The starting design is an 86-residue minibinder set against a DUF4224 domain-containing protein from Burkholderiales, with its first helix supplying most of the interface.

Starting design: HNSSFSYRAARREFLRNLPRYIIVFRGMMNAGKYREALEMMREILKGDRRLYREFRRKVEEYRRKGISARELAEDILRMLEEHFSQ

Target, possibly one domain of the full protein: MTSLLLSSDELHALTGYRMAARQLKALHQAGFHRARKGPTGAVILERAHYEAICAGVQQAKRPKVIPPVLNERGGRI

The predicted pose of the binder on its target:
């Protein structure tokens, strides 16, 4: 099991920012409202919270309509 | 059906959520899950006709030119970030 909190490198890779204030603004704008500064000034984001939001994004966007879709072109990318 | 009114409301909601979609997409790319990220984004972009058309166009280009899933995902991310920042 990895860290319970996202690492500094993971936060930088997710937001594109290294500065904590900008990371936090981006995360809040994206709906990660549990993100906050810790006592060292670094952003704290729980991995479980991050994963829950990710799962919600995937689930909320599953089409309900008969899957038309996806003729030959709608297959796997 | 008032497509223009309904479209405007749906587009506004899509744009409100776009920052979240971008971060989730980046996270999957960082984990090396490029095909999964592209599959997720394909489903999400069905909610925005313009972006979906551009996405499909880039996928066709990928297939024709043999561009890797990683390179395609990077191109899609750039497209999304440009669209969000306008």
């Amino acid at each position: 099991m990895t860290s319970l909190l996202l690492s500094s490198d993971e936060l930088h890779a997710l937001t594109g920012y290294r500065m904590a204030a900008r990371q936090l603004k981006a995360l809040h704008q994206a709906g990660f409202h549990r993100a906050r500064k810790g006592p060292t000034g670094a952003v704290i984001l729980e991995r479980a919270h991050y994963e829950a939001i990710c799962a919600g994004v995937q689930q909320a966007k599953r089409p309900k309509v008969i899957p038309p879709v996806l003729n030959e072109r709608g297959g796997r990318i | 059906h008032n497509s223009s009114f309904s479209y405007r409301a749906a587009r506004r909601e899509f744009l409100r959520n776009l920052p979240r979609y971008i971060i989730v997409f980046r996270g999957m790319m960082n984990a090396g899950k490029y095909r999964e990220a592209l599959e997720m984004m394909r489903e999400i972009l069905k909610g925005d006709r313009r972006l979906y058309r551009e996405f499909r166009r880039k996928v066709e280009e990928y297939r024709r030119k043999g561009i890797s899933a990683r390179e395609l995902a990077e191109d899609i991310l750039r497209m999304l970030e440009e669209h969000f920042s306008q």

Along that helix, binder P19 rests against target Q29 and A30, and binder I23 sits among target L14, A30 and F32. Binder R20, Y21 and V24 gather around target V57. Hydrogen bonds run from binder R20 to the backbone of target A30, and from binder R26 and N30 to the backbone of target A13. From the second helix, binder M40 meets target Q58.

All structures here are generated by a model, and their effects on binding are computed rather than measured. Each mutant alters the incumbent, the best binder so far, and is compared with it.

## Mutant 1

Problem. Binder G47, in the second helix, has no consistent contact with the target. What does G to R at position 47 do?

Solution. Predicted binding is improved, and this mutant becomes the incumbent. The binder settles differently, with its new arginine just grazing target R62. So light a contact between like charges hardly explains the gain; replacing flexible glycine may instead steady the helix.

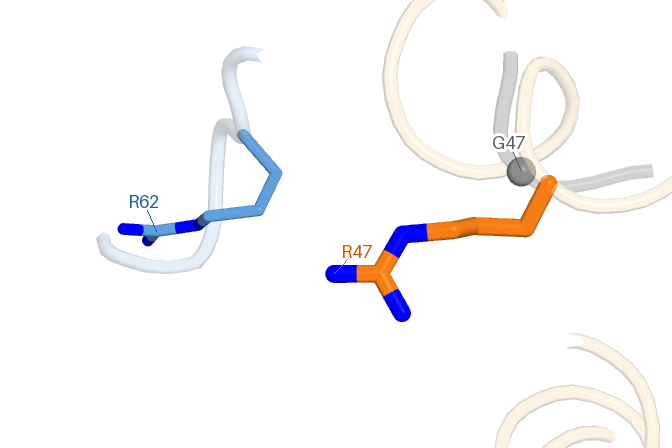
G to R at position 47 beside target R62, with the old binder laid onto the new pose, the old residue gray, the new side chain orange and the target blue. These views use one predicted model apiece and draw its polar contacts as dashes; only those that persist from model to model count as bonds in the text.

## Mutant 2

Problem. In the incumbent, binder I23 nestles among target L14, L27, A30 and F32. How does I to L at position 23 fare?

Solution. There is a large predicted loss. Leucine keeps target L14, A30 and F32 but misses L27, the binder moves, and binder R26 loses its hydrogen bond to target A13. As the two side chains are isomers, shape is the likely issue: isoleucine branches closer to the backbone, which may suit this hydrophobic patch.

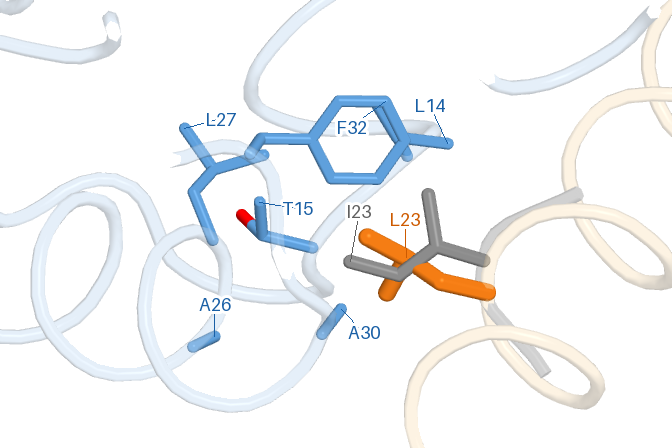
I to L at position 23, with target L14, L27, A30 and F32.

## Mutant 3

Problem. Binder I23 therefore stays in its nonpolar cluster. What follows from I to H at position 23?

Solution. The mutant ranks far worse. It cannot be placed reliably on the target, so its contacts are unknown. A flat, polar ring is probably a poor substitute for a branched hydrocarbon here.

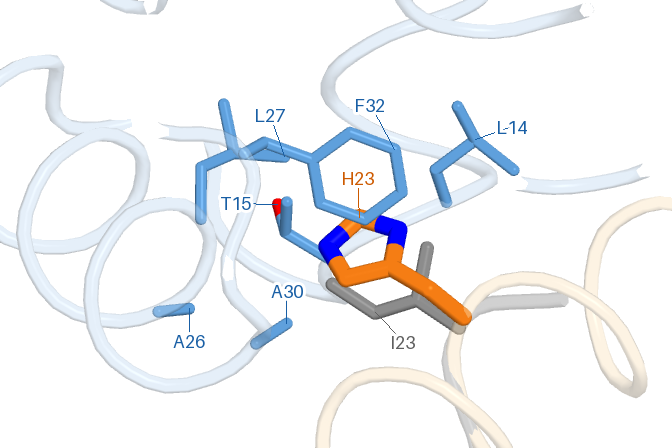
I to H at position 23, laid onto the earlier design's pose near target L14, L27, A30 and F32.

## Mutant 4

Problem. The partners of binder I23 include an aromatic residue, target F32. What is the effect of I to Y at position 23?

Solution. Predicted affinity is much lower, and no trustworthy arrangement of the complex emerges. Tyrosine's rigid ring and hydroxyl are likely too much for a site that fits isoleucine.

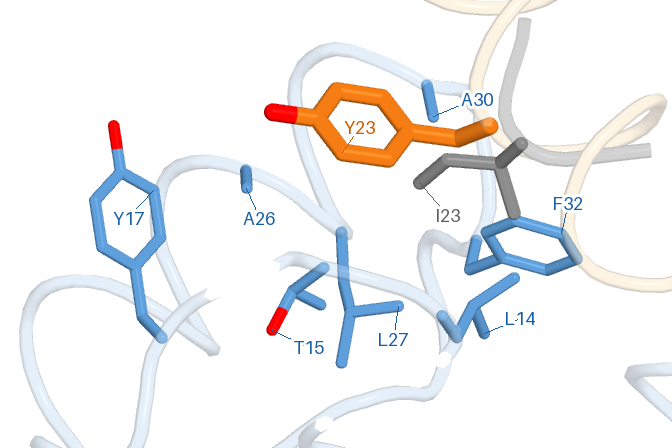
I to Y at position 23, with target L14, Y17, L27, A30 and F32.

## Mutant 5

Problem. Binder Y7 lies early in the first helix and has no regular partner on the target. Does Y to I at position 7 matter?

Solution. It brings a predicted loss, so tyrosine stays. Isoleucine finds no regular partner either, and the contacts leave the result unexplained.

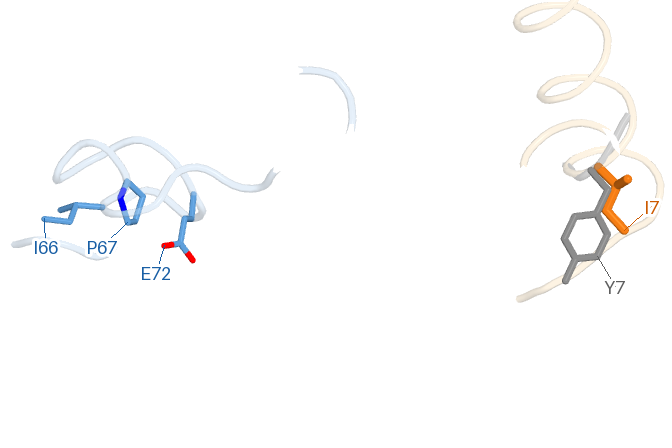
Y to I at position 7, with target I66, P67 and E72.

## Mutant 6

Problem. Binder R20 lies along target A30, I53 and V57 and hydrogen-bonds to the backbone of that alanine. What happens with R to E at position 20?

Solution. The modelled interface deteriorates sharply, leaving the binder's placement uncertain. Glutamate is shorter, opposite in charge and unable to donate a side-chain hydrogen bond to a backbone carbonyl. Any of these differences could contribute.

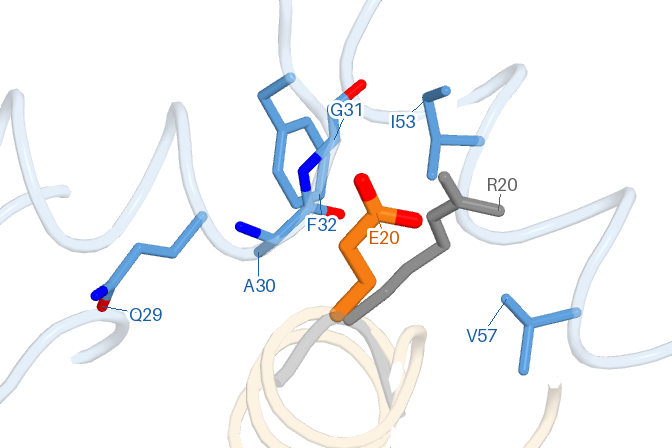
R to E at position 20, laid onto the earlier design's pose near target A30, I53 and V57.

## Mutant 7

Problem. Binder G27, in the first helix, brushes target L14 and Y50. What comes of adding a methyl group through G to A at position 27?

Solution. Predicted binding is greatly reduced, and the mutant has no dependable docked position. Although alanine usually favors helices, this one may pass too close to the target to leave room for a side chain.

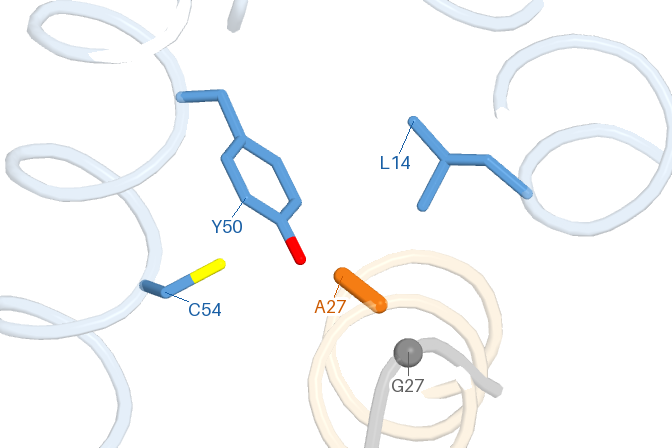
G to A at position 27, with target L14, Y50 and C54.

## Mutant 8

Problem. Binder P19 sits within the first helix, against the target around A30. How does P to Q at position 19 compare?

Solution. It ranks far worse, with no clear binding geometry. Proline restricts the backbone and often bends a helix, so it may set the angle at which the following residues meet the target. Flexible, polar glutamine would not do the same.

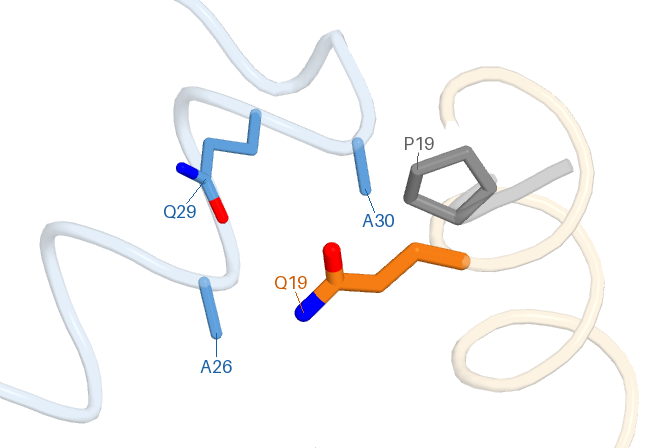
P to Q at position 19, with target A26, Q29 and A30.

## Mutant 9

Problem. Binder I44, in the second helix, makes only glancing contact with target V57. What does I to L at position 44 bring?

Solution. The result is a large predicted gain, and the new incumbent carries both L44 and R47. Leucine lies against target K61 as the binder repositions. Binder R26 gains contact with target L14, while binder N30 trades its hydrogen bond to target A13 for close packing against it. Leucine's more distant branch may reach the hydrocarbon stretch of the lysine better, and its preference for helices may also help.

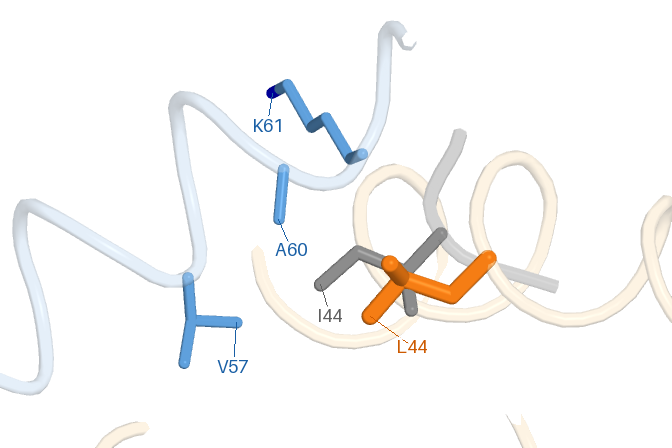
I to L at position 44, with target V57, A60 and K61.

## Mutant 10

Problem. In the repositioned incumbent, binder G27 still skims target L14 and Y50. How does G to A at position 27 fare in this setting?

Solution. Predicted affinity is again much lower, and the complex is again poorly defined. The same result in two backgrounds strengthens the inference that this spot needs glycine's small size.

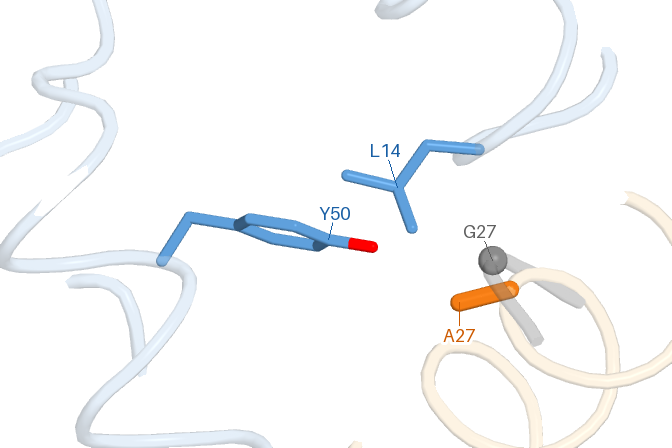
G to A at position 27, with target L14 and Y50.

## Mutant 11

Problem. Binder R26, in the first helix, hydrogen-bonds to the backbone of target A13 and leans on target L14. What does R to F at position 26 do?

Solution. A large predicted loss follows, with no credible placement of the binder. Phenylalanine offers nonpolar surface but no side-chain hydrogen bond, which suggests that arginine's flexible reach and polar tip matter here.

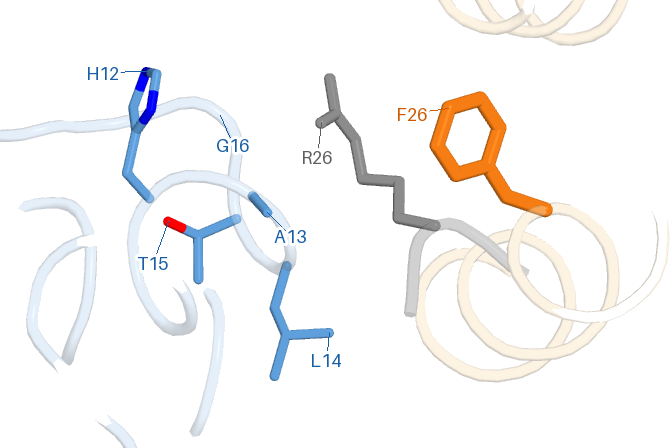
R to F at position 26, laid onto the earlier design's pose near target H12, A13, L14 and T15.

## Mutant 12

Problem. Binder V24, in the first helix, fits against target C54 and V57. What is the outcome of V to Y at position 24?

Solution. The mutant ranks far worse, and where it would sit is unclear. Tyrosine is much longer than valine and probably holds the helix away from the target.

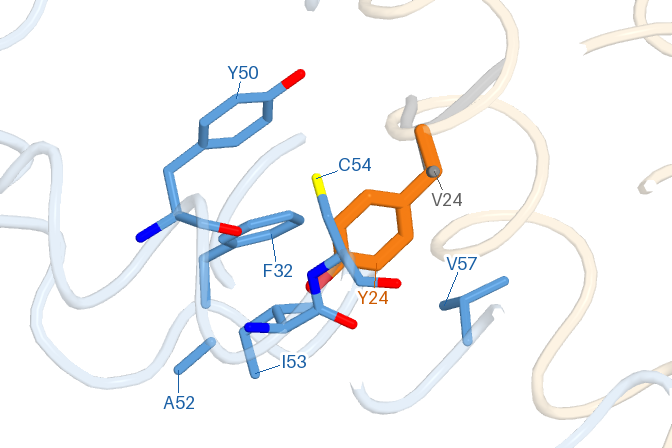
V to Y at position 24, laid onto the earlier design's pose near target Y50, I53, C54 and V57.

## Mutant 13

Problem. Binder L44 rests on target K61. What happens when L to F at position 44 puts a ring there?

Solution. The modelled interface deteriorates greatly. Phenylalanine keeps no lasting hold on the target, and the binder moves. Binder N30 loses its packing with target A13, as does binder M40 with target Q58. The incumbent's hydrogen bond from binder R47 to the backbone of target A60 also goes. Hydrophobicity alone seems insufficient, and the ring may be too bulky for the second helix to sit as before.

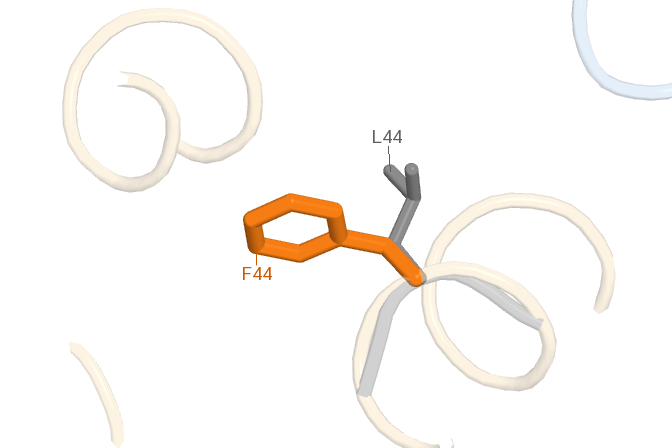
L to F at position 44, with the old binder laid onto the new pose and no target residue near enough to draw.

## Mutant 14

Problem. Binder V24 still contacts target C54 and V57. What does removing its side chain, by V to G at position 24, do?

Solution. Predicted binding is strongly reduced, and no reliable complex is found. Glycine presumably leaves a gap and loosens the helix. Taken with the tyrosine mutant, this points to a site for a compact nonpolar group.

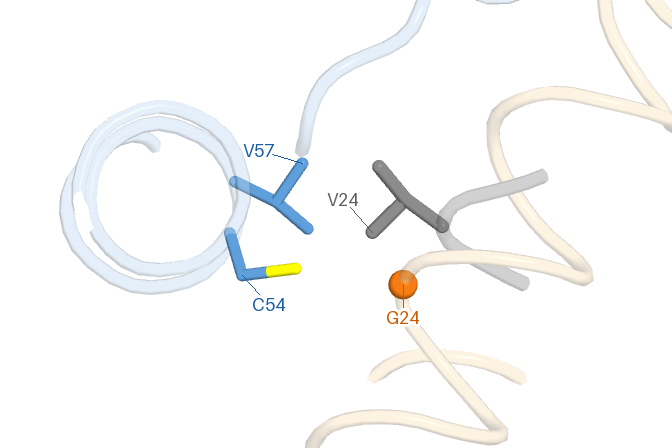
V to G at position 24, with target C54 and V57.

## Mutant 15

Problem. Binder L44 meets target K61 with a side chain shaped roughly like asparagine's. How does L to N at position 44 turn out?

Solution. Predicted affinity is far lower. Asparagine only grazes target V57, the binder is displaced, and binder R47 loses its hydrogen bond to target A60. A polar amide apparently cannot replace leucine's hydrocarbon. With isoleucine and phenylalanine also ranking worse than leucine, both shape and nonpolar character seem to count.

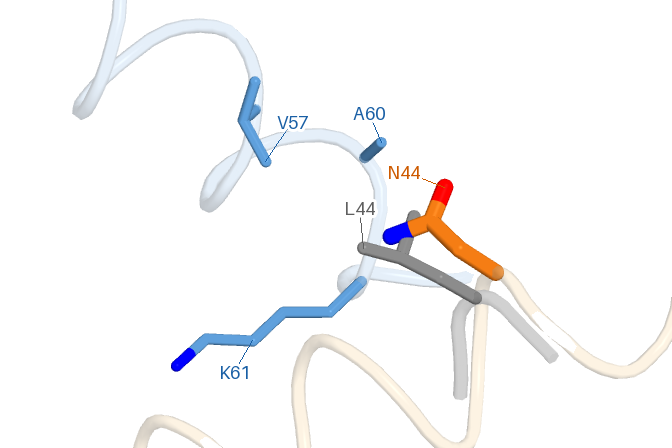
L to N at position 44, with target V57, A60 and K61.

## Mutant 16

Problem. Binder R20 combines contact along target A30, I53 and V57 with a hydrogen bond to the target's A30 backbone. What does R to M at position 20, a long but uncharged replacement, do?

Solution. It causes a large predicted loss. Methionine touches the same target residues but lacks the hydrogen bond. As the binder adjusts, its N30 regains a hydrogen bond to target A13 and its M40 leaves target Q58. Both methionine and glutamate lack arginine's positive, hydrogen-donating tip, making that the likely key feature.

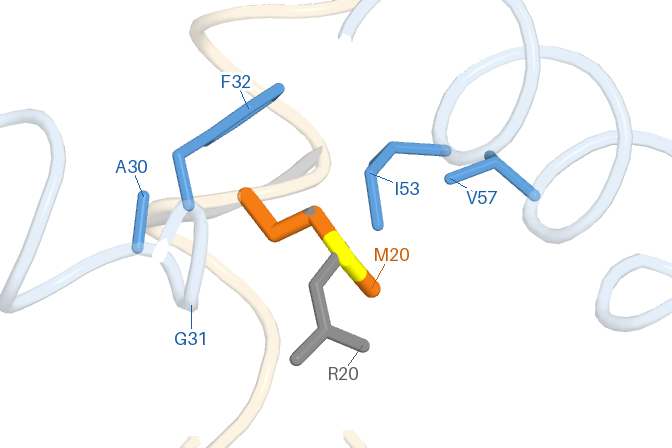
R to M at position 20, with target A30, F32, I53 and V57.

## Mutant 17

Problem. Binder A10, early in the first helix, has no persistent target contact. What is the effect of A to M at position 10?

Solution. Predicted binding is essentially unchanged, and the incumbent stays. Methionine also makes no persistent contact, so this position probably lies outside the working interface.

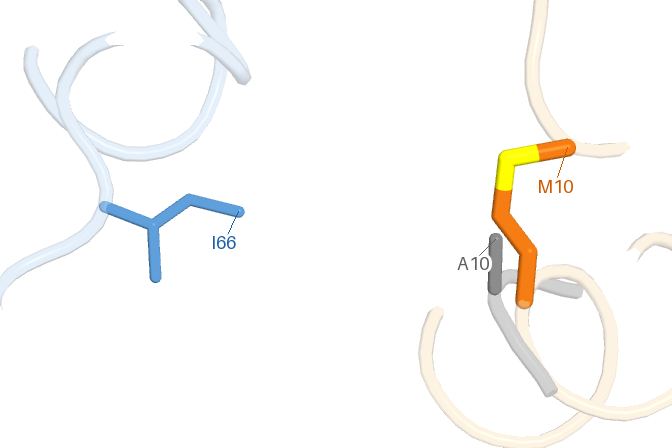
A to M at position 10, with target I66.

## Mutant 18

Problem. Binder R42, in the second helix, does not consistently engage the target. What follows from reversing its charge with R to E at position 42?

Solution. The mutant ranks worse and is set aside. Glutamate is no more engaged than arginine, so direct contacts give no explanation. Altered charge interactions within the binder are one possibility.

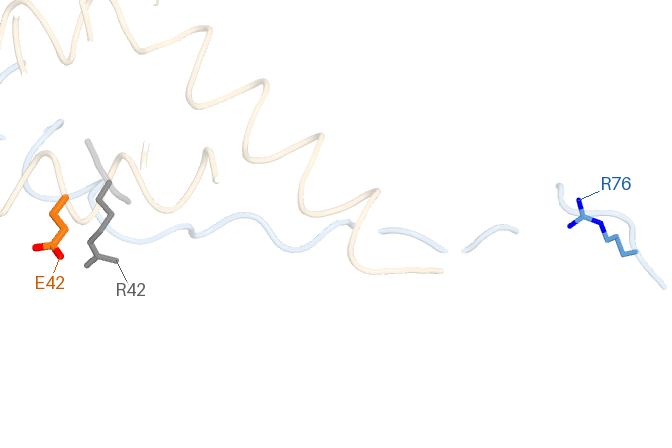
R to E at position 42, with target R76.

## Mutant 19

Problem. With L44 in the binder, its I23 remains among target L14, L27, A30 and F32. How does I to L at position 23 fare now?

Solution. Predicted binding is once more greatly reduced. This time leucine keeps all of isoleucine's partners. Binder R26 and N30 even gain hydrogen bonds to the backbones of target L14 and A13, respectively, though binder M40 loses target Q58. These contacts do not readily explain so large a loss. The precise fit of isoleucine probably matters more than which neighbors it touches.

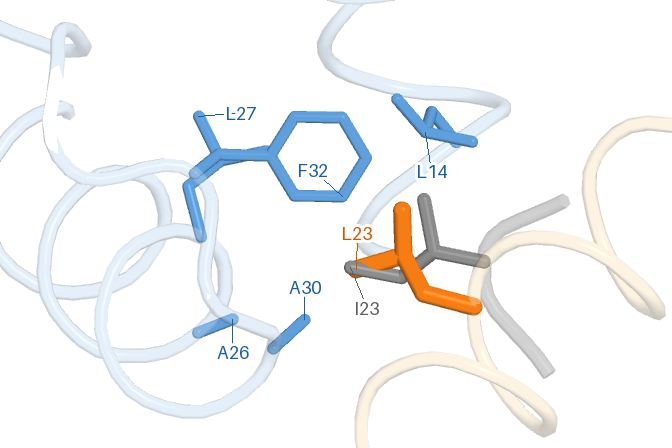
I to L at position 23, with target L14, A26, L27, A30 and F32.

## The best design

The best design overall is mutant 9, which carries G to R at position 47 and I to L at position 44. It ranks far better than the starting design, and its interface is predicted with confidence.

Final design: HNSSFSYRAARREFLRNLPRYIIVFRGMMNAGKYREALEMMRELLKRDRRLYREFRRKVEEYRRKGISARELAEDILRMLEEHFSQ

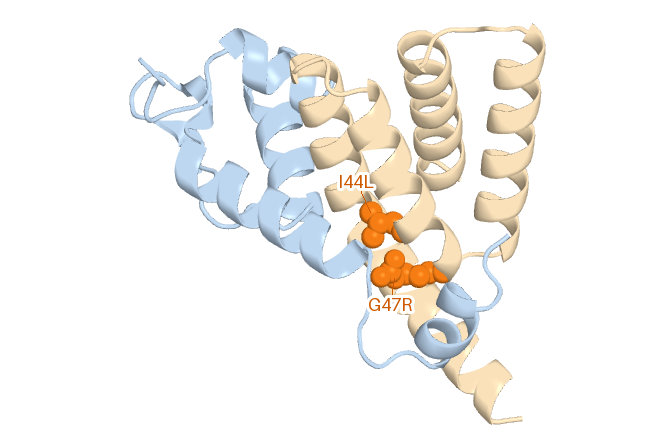
The whole final complex, with the target pale blue, the binder pale orange and the changed side chains, binder L44 and R47, as orange spheres.

## What the target wants

The predictions favor a closely fitted first helix. Binder I23 fills the patch formed by target L14, L27, A30 and F32, compact binder V24 meets target C54 and V57, and binder P19 and G27 appear to provide the right backbone shape and clearance. Arginines at binder positions 20 and 26 combine nonpolar contact with hydrogen bonds to the target backbone at A30 and A13. Binder Y21 and N30 also touch the target, but were never mutated.

In the second helix, the predictions favor leucine at position 44 and arginine at position 47. In the final model, binder M40, E43, L44 and R47 surround target K61, and binder R47 also contacts target P63 and hydrogen-bonds to the backbone of target A60.

On the binder, they disfavor the aromatic replacements tried at positions 23, 24, 26 and 44, polar replacements at 19, 23 and 44, glycine at 24, alanine at 27, and the loss of arginine at 20. Binder Y7 and R42 are also best kept, despite lacking consistent target contacts. Even isomers are not interchangeable: the predictions strongly favor isoleucine at position 23 and leucine at position 44.